Changing an antibody Fv against a cupin domain protein

The target is a cupin domain-containing protein from a Deltaproteobacteria bacterium, possibly one domain of a longer chain. The site takes in its N-terminal helix, the strands and loops that follow, and several segments from further along the sequence.

Target sequence: MMARAWELLETLDLAPHPEGGFYRRTYLSPHTLPPECLPPGFEGSRHLASAIVYLLMGHQKSVLHRIKSDELWHFHEGSPLIVYSIDIHGNLEEQKLGSNPGLGESYQVLVPAGRWFGAMVQQRDGFSLAGCTVFPGFDFQDFELGNRESLMAMYPQHRTLIRRLTH

Starting Fv: VH: EVQLVESGAEVVKPGASVKMSCKASGYTFTDHWMHWIKQTPGQGLEWIGAINPEYGMTSYTQKFKVKATLTSDKSSSTAYMQLSSLTSEDSAVYFCARGHPDDTYLLEYWGQGTSVTVSS VL: DIVMTQSPASLTVSLGQRATISCRASKSLDDEPFIQLHWYQQRPGQPPKLLIYLVSKLHSGVPARFNGSGSGTDFTLNIHPVEEEDAATYYCQHIRGFRATFGSGTKLEIK

Here is the predicted structure of the unmutated complex.
């Protein structure tokens, strides 16, 4: 399990991600949309789409963060990955990204724009390799890491989860 | 509070080996990669490598793959570095440093350094 | 591997003036949305400490007179106004995968 994760980190030339885990961008559309063609709330132009490959080890977590685009997660290899999201009404959704539909796992998981979301590897001694596609394409100005104290004040009903998925 | 306490200064002969230690406290030892950095007087910092204490996985700069061996002991929360076939070029101060909780390579906490002198 | 080259090797700056320290990568780092380029300060007799991460973000407790910038192959640490306590050696660091590389270092002296 960990030998495979090590092999993937090396051969895919992955880099640390600010949310946790490792990634490499595999696609950035050369085409851009001006602000008038984007949903409300975007400042400036955006690429049509971007995609990364993402590796999360069992002792790591993807800390709660949000972006202004939809993000579609694709399962590739390893342990199922649990994707947590909190919508604007404070409702928590847990979705399993994995290869076994009979166990309630999905090969694809959508996180709608604007949700606070994070992830954990289901098997703590394993890893998860996934693809993530963002549309409109990723831009750093849209990326926001969750602050533990702020999120706990906003969603006190999810205090335990927020503590687990923040620093 | 996070502390990294390195072993004391070493004076060794050419051709010998030395093993130094870095004892960690104030955090969960297995949650963070431990890094080792060489500093030669009047020269810069050289990253030697890092070890994941949970799984024992290591990464090294090519220059140090044969020279250095990184190990750790979960039960004592101690990381070790062994340097082999020592020459005068190995005389330096060696630091251990701990990565951020989920970012293994952002070095927030450093030990005080272990001085190694290779002389005949 | 990516080589990090710093310039100048040493620099003398009058109190209150601007110090400019450069770090050049052997190839462009723009293939990543989060460029893993960091700056460390080492005062005499002390271990290094983190100043700036991800090119431009100040680490906790670092004064605003420190500024990081850059893209592609060229990265800069600026210190303005320079204070006596800034006399130190400054190192850039780049991370790719689970390997790290430090720059050669720049010694800053205060006149």
């Amino acid at each position: 399990m960990m030998a495979r994760a090590w092999e993937l980190l090396e051969t895919l030339d992955l880099a640390p991600h600010p949310e946790g885990g490792f990634y490499r961008r595999t696609y950035l559309s050369p085409h851009t949309l001006p602000p008038e063609c984007l949903p409300p709330g975007f400042e400036g132009s955006r690429h049509l789409a971007s995609a990364i490959v993402y590796l999360l080890m069992g002792h790591q977590k993807s800390v709660l963060h949000r972006i202004k685009s939809d993000e579609l997660w694709h399962f590739h290899e390893g342990s199922p990955l649990i994707v947590y999201s909190i919508d604007i009404h404070g409702n928590l959704e847990e979705q399993k990204l994995g290869s076994n539909p009979g166990l309630g796992e999905s090969y694809q998981v959508l996180v709608p724009a604007g949700r606070w979301f994070g992830a954990m590897v289901q098997q703590r001694d394993g890893f998860s390799l996934a693809g993530c596609t963002v549309f409109p394409g990723f831009d750093f100005q849209d990326f926001e890491l969750g602050n533990r104290e702020s999120l706990m004040a906003m969603y006190p009903q999810h205090r335990t989860l927020i503590r687990r998925l923040t620093h | 509070e996070v502390q990294l306490v390195e072993s004391g200064a070493e004076v060794v002969k050419p051709g010998a080996s030395v093993k130094m230690s870095c004892k960690a406290s104030g955090y969960t030892f297995t949650d963070h990669w431990m890094h080792w950095i060489k500093q030669t007087p009047g020269q810069g910092l050289e990253w030697i490598g890092a070890i994941n204490p949970e799984y024992g996985m290591t990464s090294y700069t090519q220059k140090f793959k044969v020279k250095a061996t990184l190990t750790s002991d979960k039960s004592s929360s101690t990381a070790y570095m062994q340097l082999s076939s020592l020459t005068s070029e190995d005389s330096a101060v060696y630091f251990c440093a701990r990565g951020h909780p989920d970012d293994t390579y952002l070095l927030e906490y450093w030990g005080q350094g272990t001085s190694v002198t290779v002389s005949s | 591997d990516i080589v990090m080259t710093q310039s100048p090797a040493s620099l003398t700056v009058s109190l209150g003036q601007r110090a400019t320290i450069s770090c050049r990568a052997s190839k462009s780092l723009d293939d990543e949305p989060f460029i893993q380029l960091h700056w460390y300060q080492q005062r005499p007799g002390q271990p290094p400490k983190l100043l700036i991460y991800l090119v431009s973000k100040l680490h906790s407790g670092v004064p605003a007179r420190f500024n990081g910038s850059g893209s592609g192959t060229d990265f800069t640490l600026n210190i303005h106004p320079v204070e006596e306590e800034d006399a130190a050696t400054y190192y850039c660091q780049h991370i790719r995968g689970f390997r790290a590389t430090f720059g050669s270092g720049t010694k800053l002296e205060i006149k």

HC and LC mark the binder's heavy and light chains, each numbered sequentially; residues without either label are the target's. The structures, and every verdict on whether a change helps binding, come from computation rather than measurement. Each trial is built on and compared with the reference, the best design up to that point.

Trial 1. LC phenylalanine 34 to leucine, with LC phenylalanine 98 to arginine, weakens the modelled interaction. In CDR-L1, LC Phe34 lies against His17, Pro18, Phe138, Phe140 and Phe143, and its backbone hydrogen-bonds to Tyr23. The smaller leucine loses Phe143 and that bond. In CDR-L3, LC Arg98 gives up Trp6, keeps Leu9, and gains Phe22, a hydrogen bond to the Leu14 backbone and a salt bridge with Glu10. However, LC Arg99 loses its own bridge to Glu10, so the charge pair merely moves. Either change could be responsible.

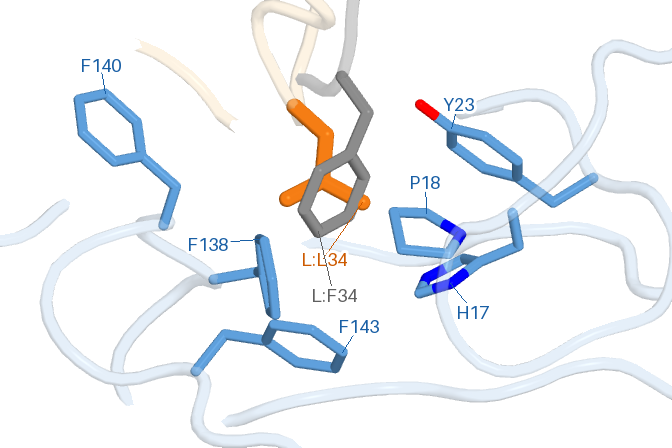
LC phenylalanine 34 to leucine beside His17, Pro18, Tyr23, Phe138, Phe140 and Phe143, with the old side chain gray, the new one orange and target residues blue. Each close-up shows one of several predicted models, with close polar atoms joined by dashes; some don't hold up in repeat predictions, and the text doesn't count them.

Trial 2. With LC arginine 96 to lysine and LC glycine 97 to lysine, the design ranks lower. In the reference, LC Arg96 forms a salt bridge with Asp13, and LC Gly97 makes a backbone-to-backbone hydrogen bond with Leu14. The variant cannot be placed reliably, so its contacts are unknown. Lysine keeps the charge at 96, but replacing glycine may crowd a close backbone approach.

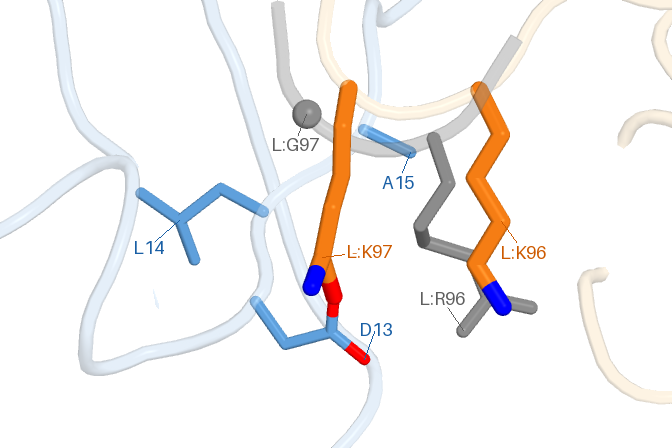
LC arginine 96 to lysine and LC glycine 97 to lysine near Asp13, Leu14 and Ala15.

Trial 3. HC aspartate 102 to serine, paired with LC phenylalanine 34 to leucine, also ranks lower. HC Asp102, in CDR-H3, normally touches Lys61 and hydrogen-bonds to His167. No dependable structure emerges to show what serine does. Both designs carrying LC Leu34 fall behind, which casts suspicion on it, though neither tests it alone.

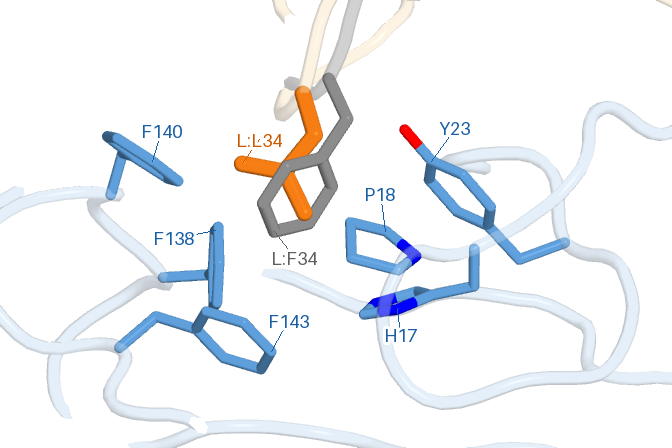
LC phenylalanine 34 to leucine among His17, Pro18, Tyr23, Phe138, Phe140 and Phe143.

Trial 4. LC phenylalanine 34 to proline makes the modelled interaction much weaker. The binding geometry becomes uncertain, but here a single change is responsible. Proline removes the ring from a largely aromatic pocket, restricts the loop and has no backbone NH to donate. Any of these could matter, and the lost ring would also fit the leucine results.

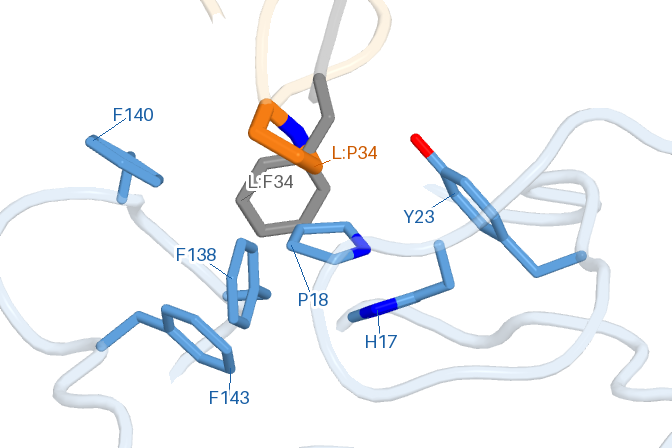
LC phenylalanine 34 to proline, with His17, Pro18, Tyr23, Phe138, Phe140 and Phe143.

Trial 5. Combining LC glycine 97 to leucine with LC phenylalanine 98 to valine drops the design far below the reference. The original pair supplies the backbone bond to Leu14 and a ring against Trp6 and Leu9. The new arrangement is unresolved, but plausibly there is now too much side chain at 97 and too little at 98 to reach the helix.

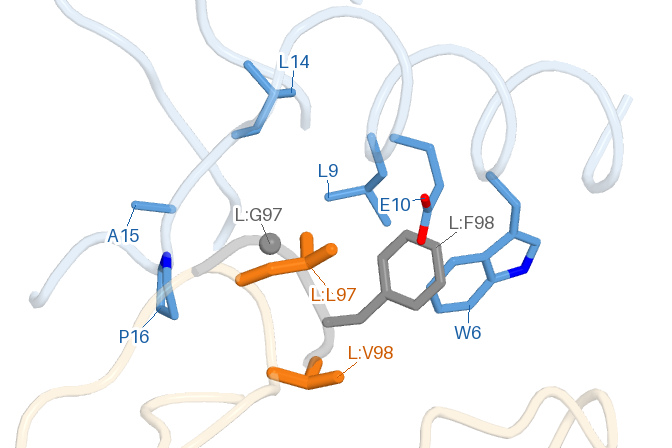
LC glycine 97 to leucine and LC phenylalanine 98 to valine near Trp6, Leu9, Leu14 and Pro16.

Trial 6. HC aspartate 31 to serine, together with HC aspartate 103 to asparagine, strengthens the modelled interaction. HC Asp31 in CDR-H1 has no consistent contact, while serine just brushes His59. In CDR-H3, HC Asp103 grazes Pro16, whereas asparagine rests against Pro18. Shedding two negative charges may suit a site with several acidic residues, though the credit cannot be divided. The gain comes despite lost hydrogen bonds from HC Tyr55 to Arg124 and from LC Phe34 to Tyr23. Both changes enter the reference.

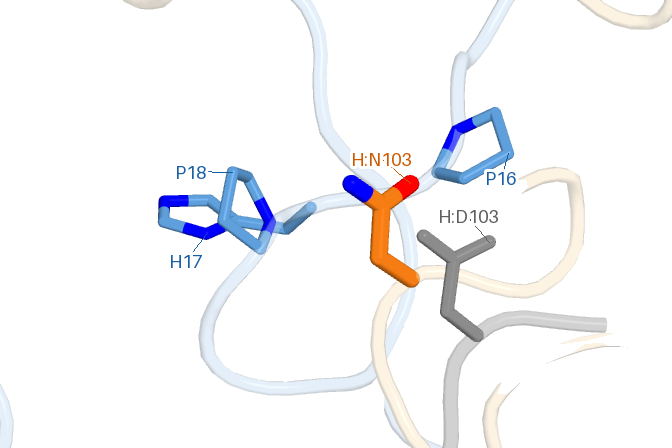
HC aspartate 103 to asparagine beside Pro16, His17 and Pro18.

Trial 7. After LC leucine 54 to lysine, the design ranks far lower. This CDR-L2 leucine sits against Pro18 and Phe140, both nonpolar. There is no trustworthy model of the lysine complex, but burying a charge on that patch is probably costly.

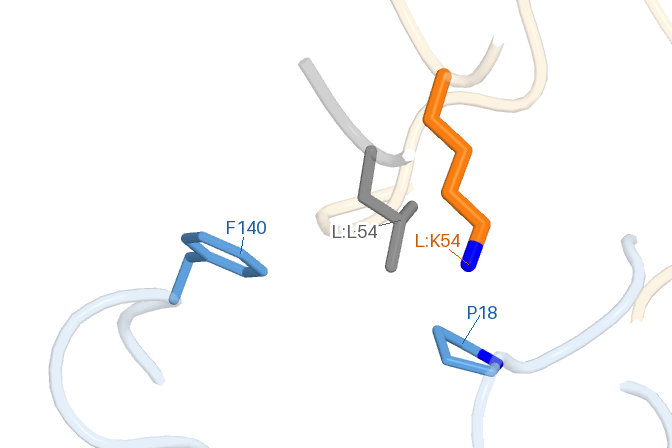
LC leucine 54 to lysine next to Pro18 and Phe140.

Trial 8. LC isoleucine 95 to valine gives a much stronger modelled interaction. Neither residue holds a consistent target contact in this comparison, and HC Trp33 loses its contact with Trp6, so the contacts do not explain the gain. Removing one carbon might let CDR-L3 or its neighbours settle better. The valine is carried forward.

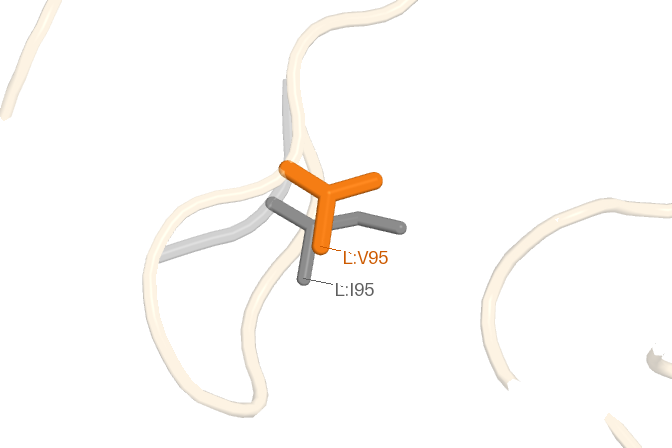
LC isoleucine 95 to valine, with no target residue near enough to draw.

Trial 9. LC proline 33 to leucine plus LC leucine 54 to histidine ranks much lower. LC Pro33 fits against Tyr23, Arg25 and Phe138, and may also hold CDR-L1 in shape for LC Phe34. Histidine, like lysine earlier, brings polarity to the Pro18 and Phe140 patch. With two changes and no reliable placement, both explanations stay tentative.

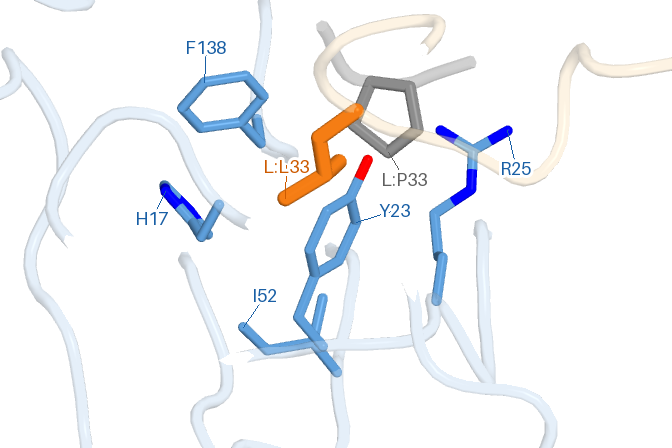
LC proline 33 to leucine near Tyr23, Arg25 and Phe138.

Trial 10. LC serine 56 to leucine leaves the modelled interaction essentially unchanged. The CDR-L2 serine only skims Phe140, and leucine makes fuller contact with it. Extra nonpolar contact here apparently adds little, and the reference keeps serine.

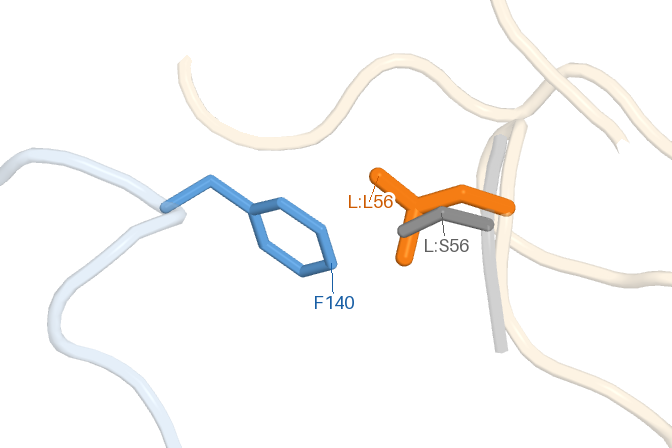
LC serine 56 to leucine beside Phe140.

Trial 11. With LC aspartate 31 to tryptophan, the modelled interaction becomes far weaker. Tryptophan keeps this CDR-L1 position's backbone hydrogen bond to Arg25, adds another to that residue's backbone and lies against it. But the Fv shifts: HC Trp33 gains Trp6 and His59, while HC Asp102 loses Glu19 and HC Asn103 loses Pro18. The bulky ring seems to buy local contact at the expense of the overall fit, and losing a negative charge near Arg25 may also hurt.

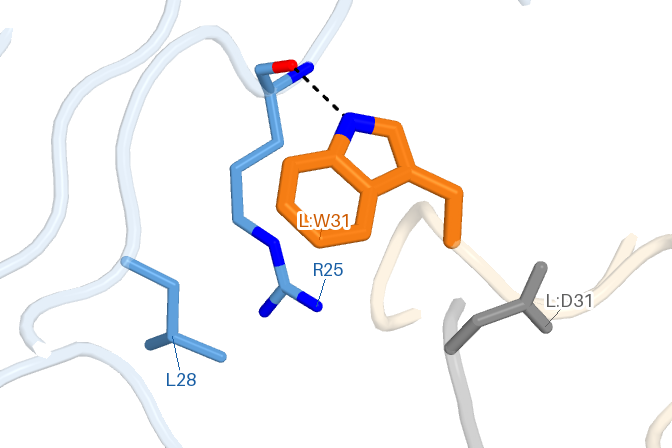
LC aspartate 31 to tryptophan near Arg25 and Leu28.

Trial 12. HC proline 101 to serine and HC aspartate 102 to glycine together rank lower. Serine replaces proline's packing against His167 with a hydrogen bond. HC Asp102 by now contacts Glu19, Gly20 and Val63 as well as bonding to His167, and glycine leaves only glancing contacts. Lost packing and a floppier CDR-H3 are both plausible causes.

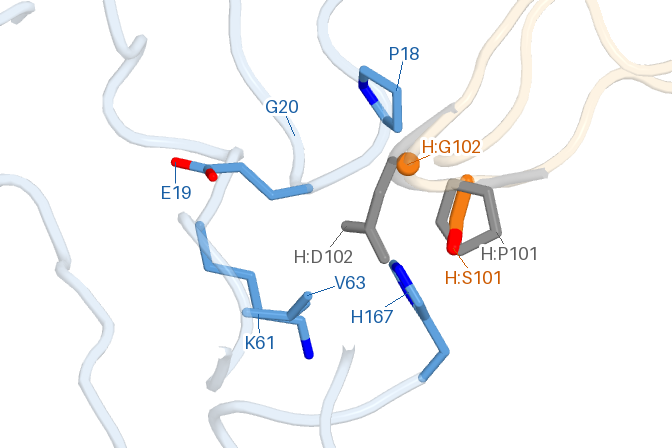
HC proline 101 to serine and HC aspartate 102 to glycine near Glu19, Gly20, Val63 and His167.

Trial 13. HC tryptophan 33 to phenylalanine ranks higher. The CDR-H1 tryptophan has no stable contact in the reference, whereas phenylalanine meets Phe22. In CDR-H2, HC Tyr55 also gains hydrogen bonds to the backbones of Gly58, His59 and Arg124. A few contacts go, including LC Leu54 with Phe140, but the smaller ring seems to seat the heavy chain better. This becomes the reference.

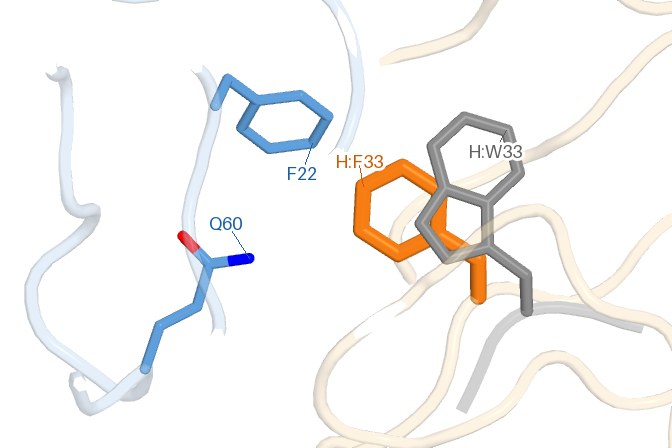
HC tryptophan 33 to phenylalanine beside Phe22 and Gln60.

Trial 14. For HC aspartate 102 to threonine, the ranking stays about level. Threonine loses His167, keeps Glu19 and Val63, and adds Gly20 and a hydrogen bond to the Pro18 backbone. The trade looks even, suggesting that the negative charge is dispensable. Aspartate stays in the reference.

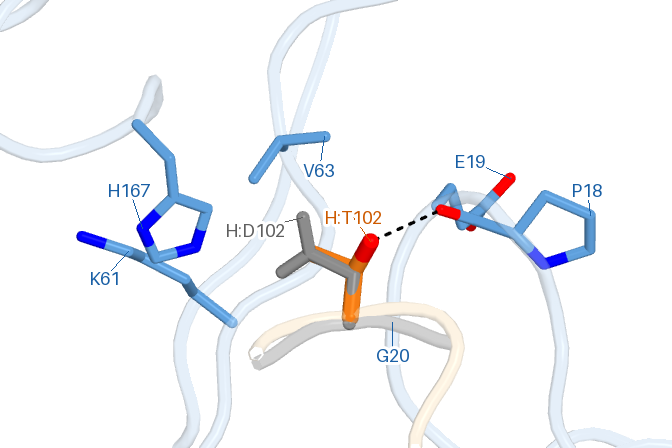
HC aspartate 102 to threonine near Pro18, Glu19, Gly20, Val63 and His167.

Trial 15. The modelled interaction weakens with HC threonine 30 to leucine and HC methionine 57 to valine. HC Thr30 lightly touches His59, and leucine makes no lasting contact. In CDR-H2, HC Met57 spans Met2 and Trp6, but the shorter valine reaches only Trp6. HC Tyr55 also loses its bonds to Gly58 and His59, and LC Arg99 its salt bridge. Lost reach is a reasonable explanation, though the two changes are not separated.

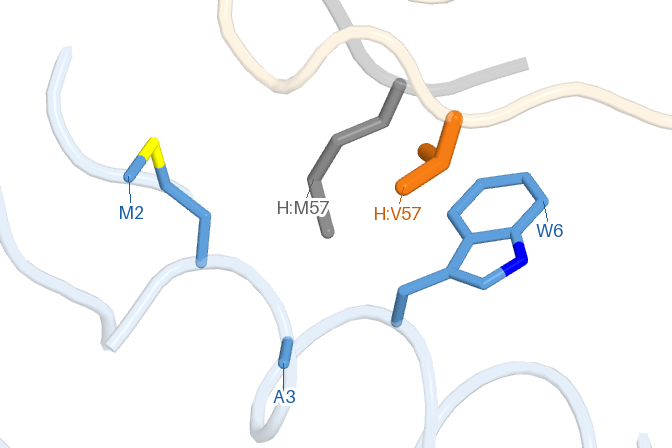
HC methionine 57 to valine near Met2, Ala3 and Trp6.

The best design is the one from trial 13, carrying HC Ser31, HC Phe33, HC Asn103 and LC Val95. It ranks far above the start, and its interface is predicted with confidence.

Final Fv: VH: EVQLVESGAEVVKPGASVKMSCKASGYTFTSHFMHWIKQTPGQGLEWIGAINPEYGMTSYTQKFKVKATLTSDKSSSTAYMQLSSLTSEDSAVYFCARGHPDNTYLLEYWGQGTSVTVSS VL: DIVMTQSPASLTVSLGQRATISCRASKSLDDEPFIQLHWYQQRPGQPPKLLIYLVSKLHSGVPARFNGSGSGTDFTLNIHPVEEEDAATYYCQHVRGFRATFGSGTKLEIK

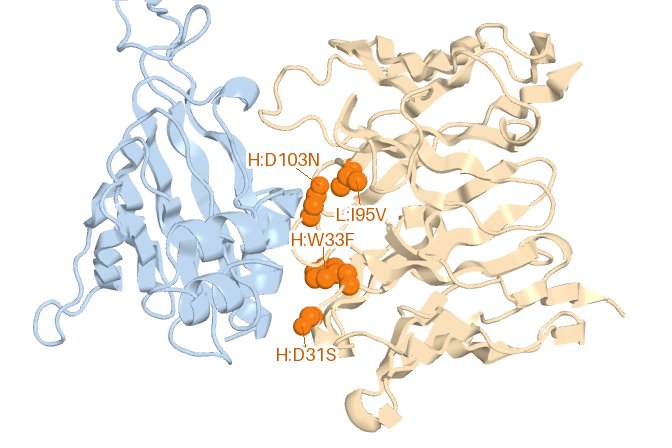
The whole final complex, with the target pale blue, the binder pale orange and side chains that differ from the start as orange spheres.

So what does this target want? The predictions favor a nonpolar core, with an aromatic ring at LC 34 among Phe138, Phe140 and Phe143, and leucine at LC 54 against Pro18. They also favor keeping LC Pro33, LC Gly97, LC Phe98 and HC Met57, although these are only tested in paired changes. Around that core, the final model has HC Tyr55 bonding to target backbone, LC Arg99 pairing with Glu10, and HC Pro101 against His167.

Modest trimming is favored too: valine at LC 95, which touches Pro16 in the final model, and phenylalanine at HC 33 against Phe22. Neutral polar residues at HC 31 and 103 help as a pair, while HC 102 accepts aspartate or threonine and LC 56 serine or leucine. The predictions argue against proline at LC 34, lysine at LC 54 and tryptophan at LC 31, and against assuming that more local contact means tighter binding.